# Designing a nanobody against a (2Fe-2S) ferredoxin domain-containing protein

The target is a (2Fe-2S) ferredoxin domain-containing protein from Sphingomonadaceae.

Target sequence: MAPQLKRVPSAWTGAVLVCGKCSKKLDGGFGKKGRAPLARMLRKIMGLKKGRKATLGVVETRCLGLCPRDAVAMIDGRAPGTWLVVPRGADVVELAARLEQERSGGAGPVDAS

Starting nanobody, numbered sequentially along the chain: QVQLQESGGGLVQPGGSLRLSCAASGFTFSDSSMRWYRQAPGEEREFVAFISGSGEYTNYADSVKGRFTISRDNGKNTLYLQMNSLKPEDTAVYFCVANIGGYTNSWGQGTQVTVSS

Modelled complex:
């Protein structure tokens, strides 16, 4: 007999993990003035609400074990077998657009009519 | 049922202007980032412009920077694309695209823009 687990609903359709240590090393690195951490920029661009009401969970983690130079390691939870290395100054609007796409759908819908 | 309906396309001379509109319903428009894409005959769809749900962040394809302006009116649930200094290479079907939650996007039917002398 399995233990009874409480279930708490959320609006998350997925999770994105952003290395907190990489973010601290860059001390920002993104946005117009280069001062914004990657996770903050992603949440702001994507209009993500706080906590369980967000449509996507953007979570800063402890060190992921990949220490890229002048960049932030991140994982799209849909594809955890291939990590992303996001260099300082990368176009976060374009990254957000990529993260918002359906995993199998590519750059746009194949049936856009 | 998400609905996106583009309008404002048409025939215009080089150097002219058009304003596209996209009327949205069936989702919380102000929470949704929006995009314009375009597709010329025989070409893949091309990103044109992006705007965040609040309107604070925008981004443009290099080919349209300085000529096109994306905007939104969250009170009217409407997305706009102001197209100035139009060129023949801007000829395409223009699509309104909404992020309706996390990984899910919805596309409009498109509106034709033709730039020809």
């Amino acid at each position: 007999m399995a233990p009874q687990l409480k279930r708490v609903p959320s609006a998350w359709t997925g999770a994105v993990l952003v290395c907190g240590k990489c973010s601290k090393k860059l001390d920002g690195g993104f946005g117009k003035k280069g001062r914004a951490p990657l996770a903050r920029m992603l949440r702001k661009i994507m209009g993500l609400k706080k906590g369980r009401k967000a449509t996507l969970g953007v979570v800063e983690t402890r060190c992921l074990g990949l220490c890229p130079r002048d960049a932030v390691a991140m994982i799209d939870g849909r594809a955890p077998g291939t990590w992303l290395v996001v260099p300082r100054g990368a176009d976060v609007v374009e990254l957000a657009a990529r993260l918002e796409q359906e995993r199998s759908g590519g750059a746009g819908p194949v049936d856009a009519s | 049922q998400v609905q996106l309906q583009e309008s404002g396309g048409g025939l215009v001379q080089p150097g002219g202007s058009l304003r596209l509109s996209c009327a949205a319903s069936g989702f919380t428009f102000s929470d949704s980032s929006m995009r314009w894409y375009r597709q010329a005959p025989g070409e893949e769809r091309e990103f044109v412009a992006f705007i965040s749900g609040s309107g604070e962040y925008t981004n443009y394809a290099d080919s349209v920077k300085g000529r096109f302006t994306i905007s939104r009116d969250n009170g009217k649930n409407t997305l706009y694309l102001q197209m100035n200094s139009l060129k023949p290479e801007d000829t395409a079907v223009y699509f309104c695209v909404a992020n309706i939650g996390g990984y899910t996007n919805s596309w409009g039917q498109g509106t034709q823009v033709t730039v020809s002398s």

Every structure and binding outcome here comes from a computer prediction, not from a measurement.

## Arginine in place of Ser33

What does arginine do in place of Ser33, in the binder's CDR1?

Result: Predicted binding is weaker. Serine hydrogen-bonds to target Glu100, and although arginine could pair with that acid, this candidate has no reliable pose to explain the loss. The starting design remains the current lead.

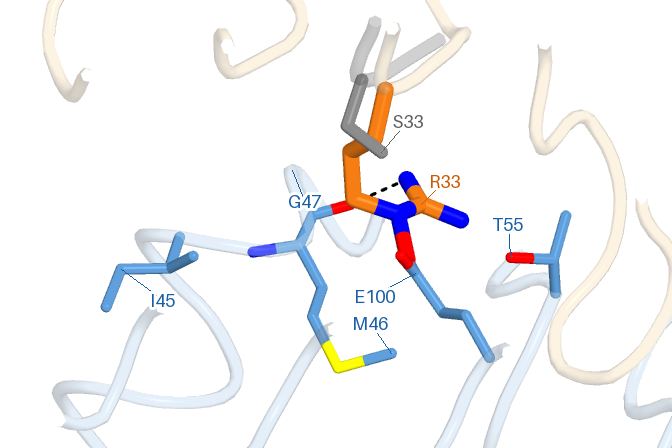
Arginine in place of Ser33 near target Met46 and Glu100, with the old side chain gray, the new one orange and target residues blue. Dashes in these pictures mark polar contacts in a single prediction; the text follows the consensus of the predictions, so the two can differ.

## Asparagine in place of Arg35

How does the binder fare with asparagine in place of Arg35, also in CDR1?

Result: The modelled interface improves greatly, and this becomes the current lead. Arginine lay against target Ala97 and formed a salt bridge with Glu100, which asparagine only grazes. Salt bridges to target Lys44 and Lys49 also go, while binder Phe47 gains target Ala97 and binder Asn59 gains target Glu94. The shorter side chain may let the binder sit better against that helix.

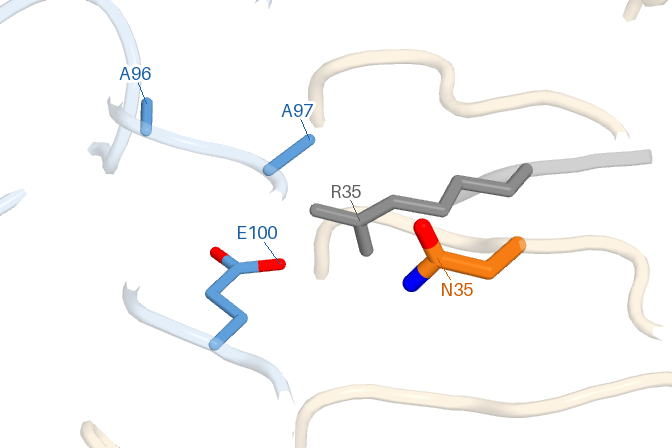
Asparagine in place of Arg35, beside target Ala97 and Glu100.

## Tryptophan in place of Tyr103

Does CDR3 benefit from tryptophan in place of Tyr103?

Result: The substitution is expected to hurt and is dropped. Tyrosine rests against target Gly14, Leu56, Arg78 and Leu99 and hydrogen-bonds to Asp76 and, through the backbone, Thr13. Tryptophan reaches target Val16 but gives up Leu99 and both bonds, apparently a poor trade in this setting.

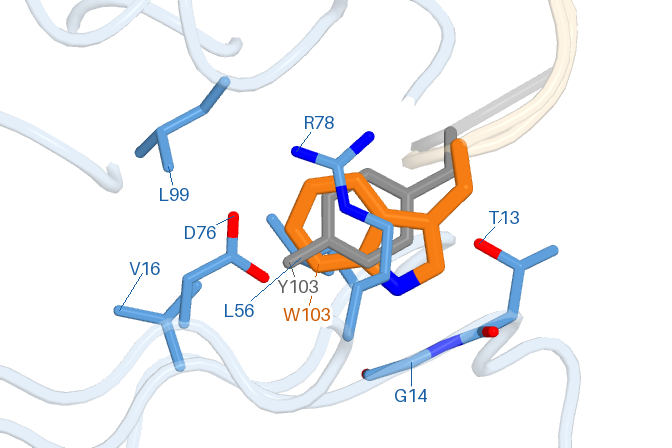
Tryptophan in place of Tyr103, among target Val16, Leu56, Asp76 and Arg78.

## Valine in place of Gly101

What follows from valine in place of Gly101 in CDR3?

Result: The modelled interface deteriorates sharply, so glycine stays. Valine presses on target Thr55, which glycine only brushed, but the binder shifts and its Gly102 and Tyr103 lose their backbone hydrogen bonds. The loop probably needs glycine's small size or flexibility.

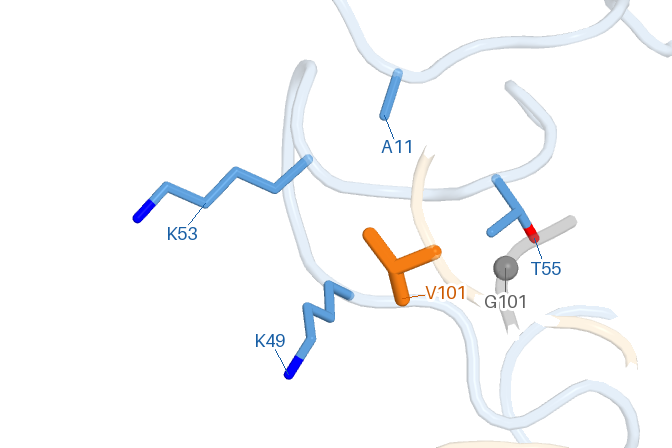
Valine in place of Gly101, near target Lys53 and Thr55.

## Glutamine in place of Tyr103

Can glutamine serve in place of the binder's Tyr103?

Result: Predicted binding is much weaker, and the current lead stands. The binder moves, and glutamine merely skims target Arg103, with none of tyrosine's contacts. A flexible amide seems unable to replace a ring against the target's leucines.

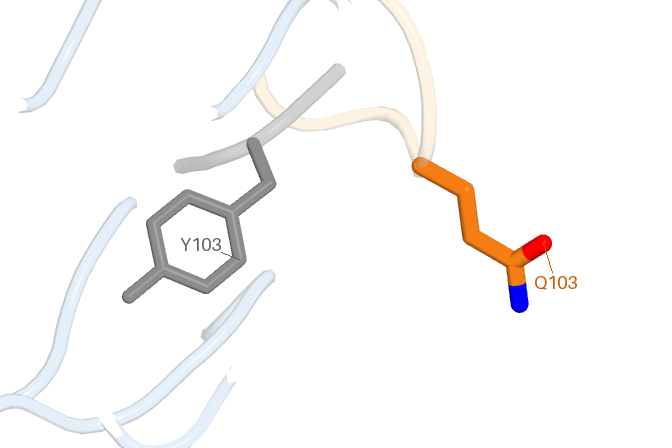
Glutamine in place of Tyr103, with the old binder laid onto the new pose and no target residue close enough to draw.

## Phenylalanine in place of Ser52

In CDR2, what is the effect of phenylalanine in place of Ser52?

Result: It is predicted to be very harmful and is discarded. Serine lies just within reach of target Ile45, and with phenylalanine no dependable pose emerges. There may be too little room for a ring.

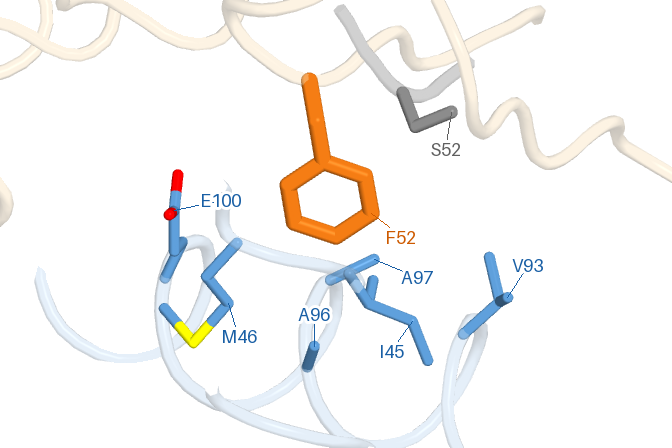
Phenylalanine in place of Ser52, near target Ile45 and Met46.

## Alanine in place of Gly102

How much does one methyl group matter, with alanine in place of Gly102 in CDR3?

Result: Predicted binding is far weaker, so Gly102 stays. The backbone hydrogen bond switches from target Thr55 to Thr13, and alanine touches Thr13 and Leu56. Binder Tyr103 loses its hold on target Thr13 and Leu99, suggesting that the methyl disturbs this neighbor.

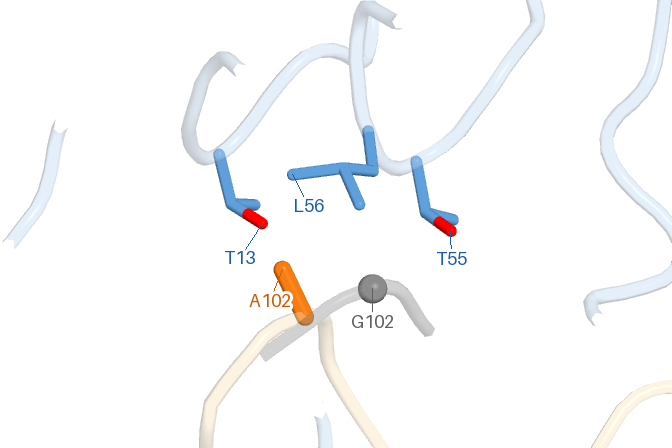
Alanine in place of Gly102, beside target Thr13, Thr55 and Leu56.

## Aspartate 56, glutamate 57, glutamine 102 and tryptophan 103

What if the binder takes aspartate in place of Glu56, glutamate in place of Tyr57, glutamine in place of Gly102 and tryptophan in place of Tyr103?

Result: The set is expected to hurt badly, and none of it is kept. It alters the CDR2 contacts around target Lys44 and the CDR3 contacts around Thr55 and Leu56 at once. With no trustworthy pose, no single substitution can be blamed.

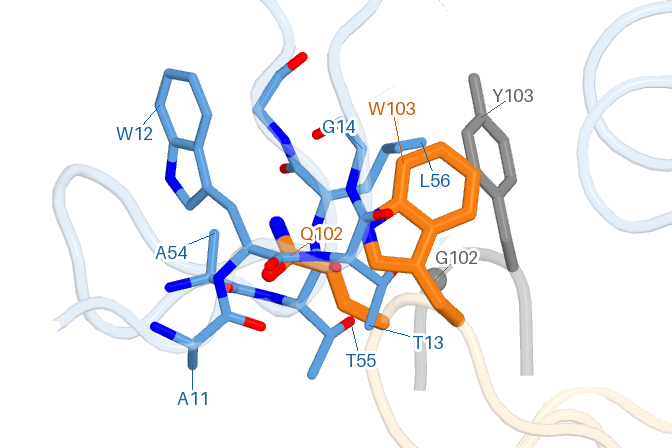
Tryptophan in place of Tyr103 and glutamine in place of Gly102, laid onto the earlier pose near target Thr13, Thr55 and Leu56.

## Lysine in place of Tyr57

How does lysine perform in place of Tyr57 in CDR2?

Result: The modelled interface deteriorates severely, so tyrosine stays. It hydrogen-bonds to target Lys44 and lies against Lys44, Ile45 and Val93. The candidate has no convincing pose, plausibly because lysine lacks the ring and brings positive charge near target Lys44.

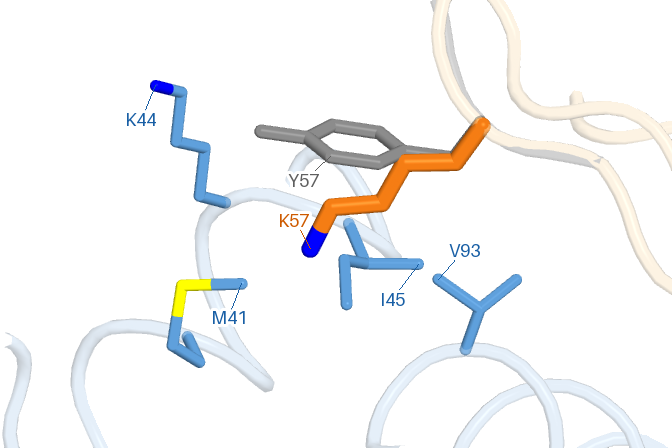
Lysine in place of Tyr57, laid onto the earlier pose near target Lys44, Ile45 and Val93.

## Serine in place of Tyr57

And what about serine, small and neutral, in place of binder Tyr57?

Result: Predicted binding is much weaker, again without a reliable pose, and the current lead holds. Serine has a hydroxyl but cannot span target Ile45 and Val93. The lost ring would account for both the serine and lysine outcomes.

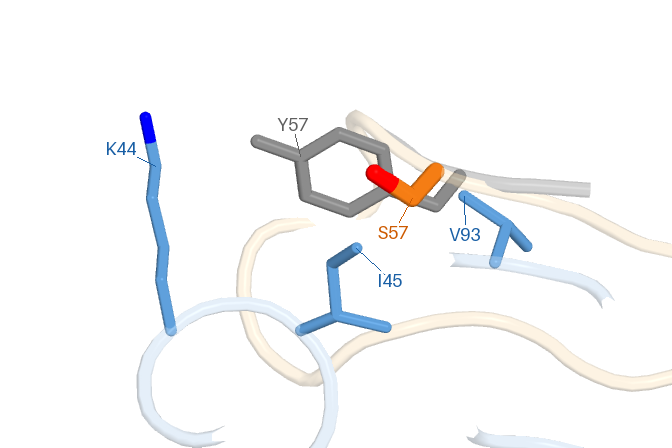
Serine in place of Tyr57, near target Lys44, Ile45 and Val93.

## Tyrosine in place of Asn59

What comes of tyrosine in place of Asn59 in CDR2?

Result: The substitution is predicted to be helpful and joins Asn35 in the current lead. Asparagine touched target Val93 and Glu94; tyrosine rests on Glu94 and hydrogen-bonds to it. That bond may outweigh the contact binder Phe47 loses with target Ala97.

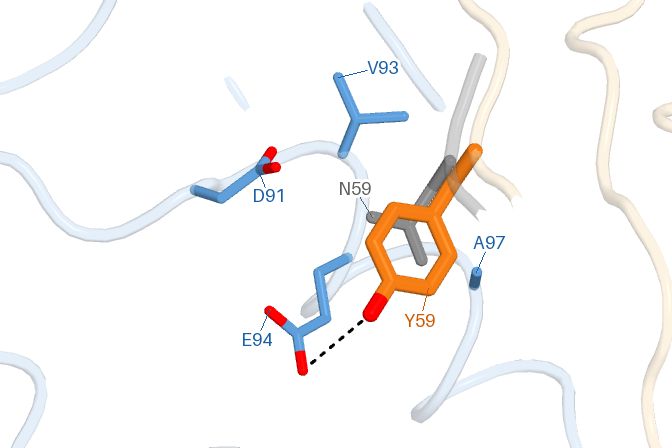
Tyrosine in place of Asn59, beside target Val93, Glu94 and Ala97.

## Tryptophan in place of Tyr103, alongside Tyr59

With Tyr59 in the binder, how does tryptophan do in place of Tyr103?

Result: The modelled interface deteriorates, so Tyr103 is retained. The pose shifts, tryptophan keeps only target Arg78 among tyrosine's partners, and binder Gly102 loses its bond to target Thr55. On its own, the larger ring seems to fit poorly.

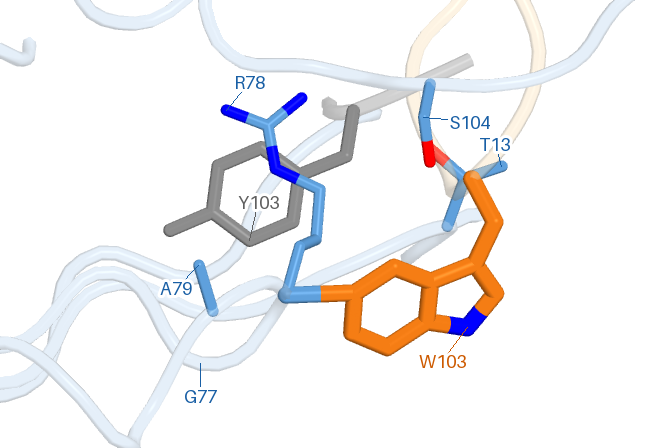
Tryptophan in place of Tyr103 near target Thr13 and Arg78, with the old binder laid onto the new pose.

## Valine in place of Ser52

How is valine received in place of Ser52 in CDR2?

Result: It is expected to hurt and is set aside. Valine meets target Ile45 more fully than serine, but the binder shifts, breaking hydrogen bonds from its Ser33 to target Glu100 and its Tyr57 to target Lys44. As with phenylalanine, crowding is a likely cause.

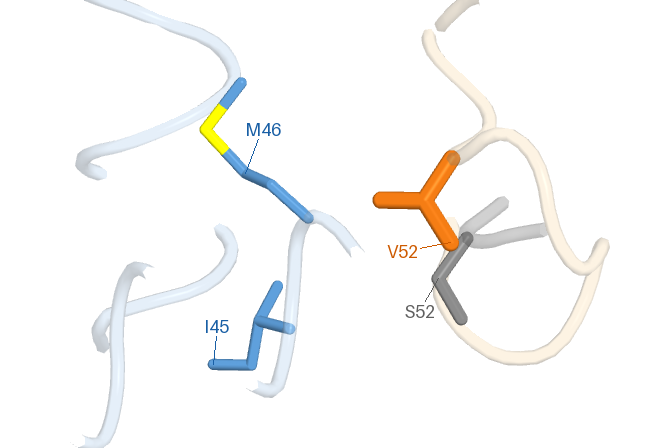
Valine in place of Ser52, beside target Ile45 and Met46.

## Threonine in place of Asn99

What changes with threonine in place of Asn99 in CDR3?

Result: Predicted binding is weaker, and the current lead is unchanged. Both side chains lie against target Glu100, and binder Tyr103 even adds packing with target Thr13. The contacts do not explain this loss.

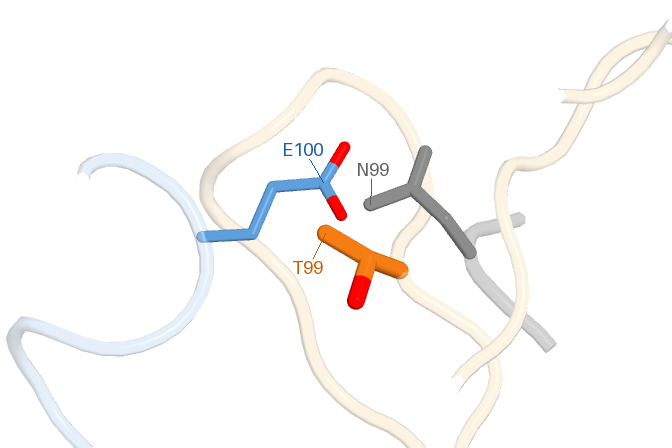
Threonine in place of Asn99, beside target Glu100.

## Arginine 33, threonine 99, tryptophan 103 and glutamine 105

What happens when the binder combines arginine in place of Ser33, threonine in place of Asn99, tryptophan in place of Tyr103 and glutamine in place of Asn105?

Result: The modelled interface improves, and all four enter the current lead. Binder Arg33 replaces serine's hydrogen bond to target Glu100 with a salt bridge and also touches Met46. Binder Thr99 and Asn35 gain hydrogen bonds to Glu100, while Gln105 preserves the bond to its backbone. Binder Trp103 lacks tyrosine's bond to target Asp76 but nestles among Met46, Leu56, Arg78, Leu99 and Glu100.

Three of these substitutions were predicted to be harmful singly, and the fourth is untested alone, so none can take the credit. They may cooperate by gathering around the same glutamate.

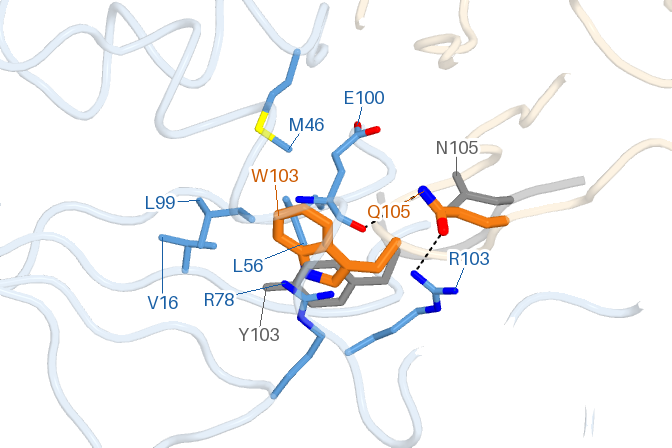
Tryptophan in place of Tyr103 and glutamine in place of Asn105, near target Met46, Leu56, Leu99 and Glu100.

## Lysine in place of Tyr59

Does lysine in place of binder Tyr59 suit the nearby target Glu94?

Result: It is predicted to be very harmful, so Tyr59 stays. Tyrosine hydrogen-bonds to target Glu94 and covers Glu94 and Ala97, whereas lysine yields no credible pose. An opposite charge apparently cannot make up for that fit.

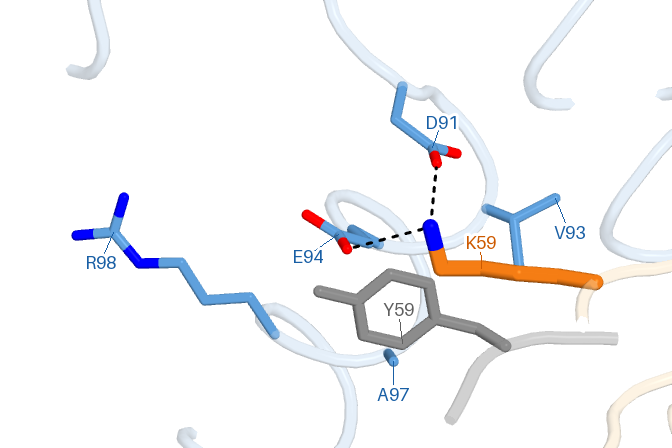
Lysine in place of Tyr59, near target Glu94, Ala97 and Arg98.

## Tryptophan 57, valine 58, arginine 59 and proline 102

How does the binder respond to tryptophan in place of Tyr57, valine in place of Thr58, arginine in place of Tyr59 and proline in place of Gly102?

Result: Predicted binding is far weaker, and the set is dropped. The tyrosines bonded to target Lys44 and Glu94, the threonine grazed Val93, and the glycine's backbone bonded to Thr13. No reliable pose remains to show which loss matters most.

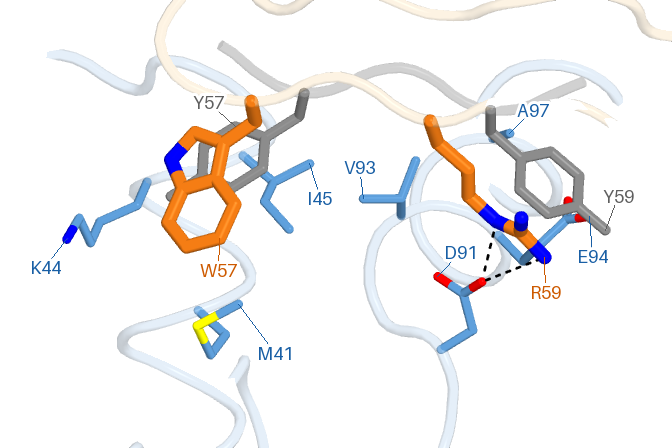
Tryptophan in place of Tyr57 and arginine in place of Tyr59, near target Lys44, Val93 and Glu94.

## Leucine 50, valine 59, isoleucine 102 and glutamate 105

What about a binder with leucine in place of Phe50, valine in place of Tyr59, isoleucine in place of Gly102 and glutamate in place of Gln105?

Result: The modelled interface deteriorates greatly, with no dependable pose, and the current lead stands. Phe50 spanned target Ile45, Val93, Ala97 and Glu100. Losing two rings, enlarging the glycine and putting an acid near target Glu100 could each contribute.

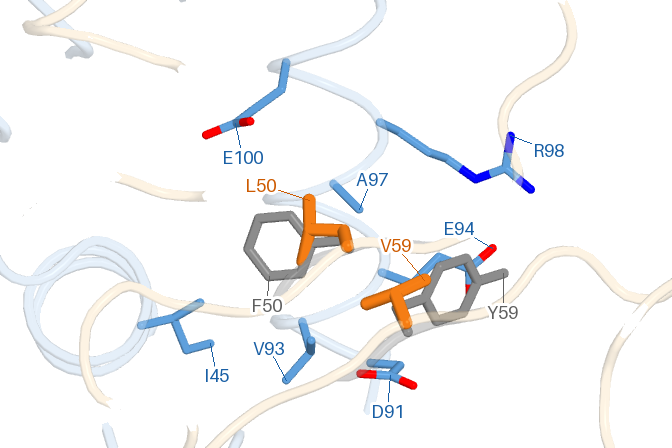
Valine in place of Tyr59 and leucine in place of Phe50, laid onto the earlier pose near target Ile45, Glu94 and Ala97.

## Tyrosine in place of Arg33

What does tyrosine bring in place of Arg33 in CDR1?

Result: It is expected to hurt considerably, and Arg33 stays. Arginine lies along target Met46 and pairs with Glu100, while this candidate has no trustworthy pose. A rigid, neutral ring probably suits the surrounding polar cluster poorly.

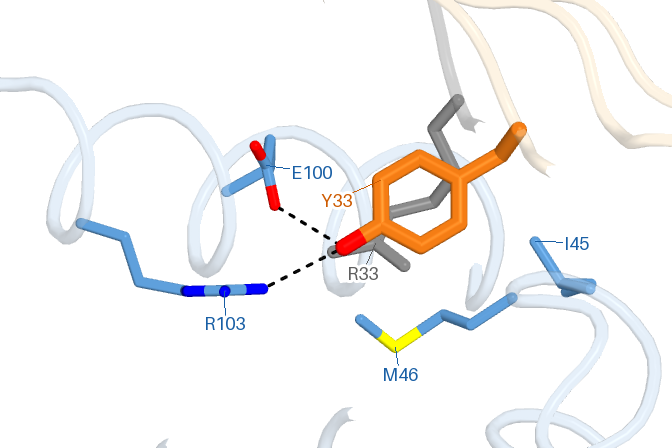
Tyrosine in place of Arg33, near target Met46 and Glu100.

## What the predictions favor

The best design carries Arg33, Asn35, Tyr59, Thr99, Trp103 and Gln105. Its interface is modelled with confidence, and its predicted binding is far stronger than the starting nanobody's.

Final sequence: QVQLQESGGGLVQPGGSLRLSCAASGFTFSDSRMNWYRQAPGEEREFVAFISGSGEYTYYADSVKGRFTISRDNGKNTLYLQMNSLKPEDTAVYFCVATIGGWTQSWGQGTQVTVSS

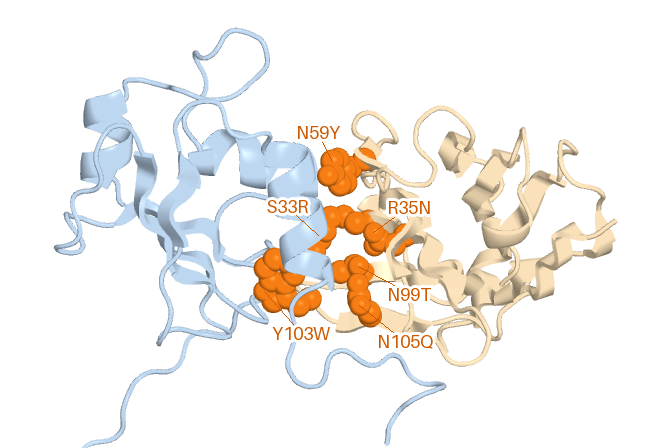
The final complex, with the target pale blue, the binder pale orange and side chains that differ from the start as orange spheres.

The predictions favor surrounding target Glu100 with polar partners: binder Arg33, Asn35 and Thr99, with Gln105 at its backbone. Asparagine at 35 gives the largest single modelled gain, whereas Arg33, Thr99 and Trp103 are favored only in the combination that includes Gln105.

Aromatic side chains carry much of the rest. Binder Phe50 and Tyr57 cover target Ile45 and Val93, Tyr57 bonds to target Lys44, and Tyr59 bonds to target Glu94. Binder position 103 needs a ring against target Leu56, Arg78 and Leu99.

The predictions also favor a small residue at binder position 52 and glycines at 101 and 102, whose backbones bond to target Thr55 and Thr13. They argue against adding bulk at those three positions, and against trading the interface tyrosines for small or charged side chains, even where an opposite charge lies nearby.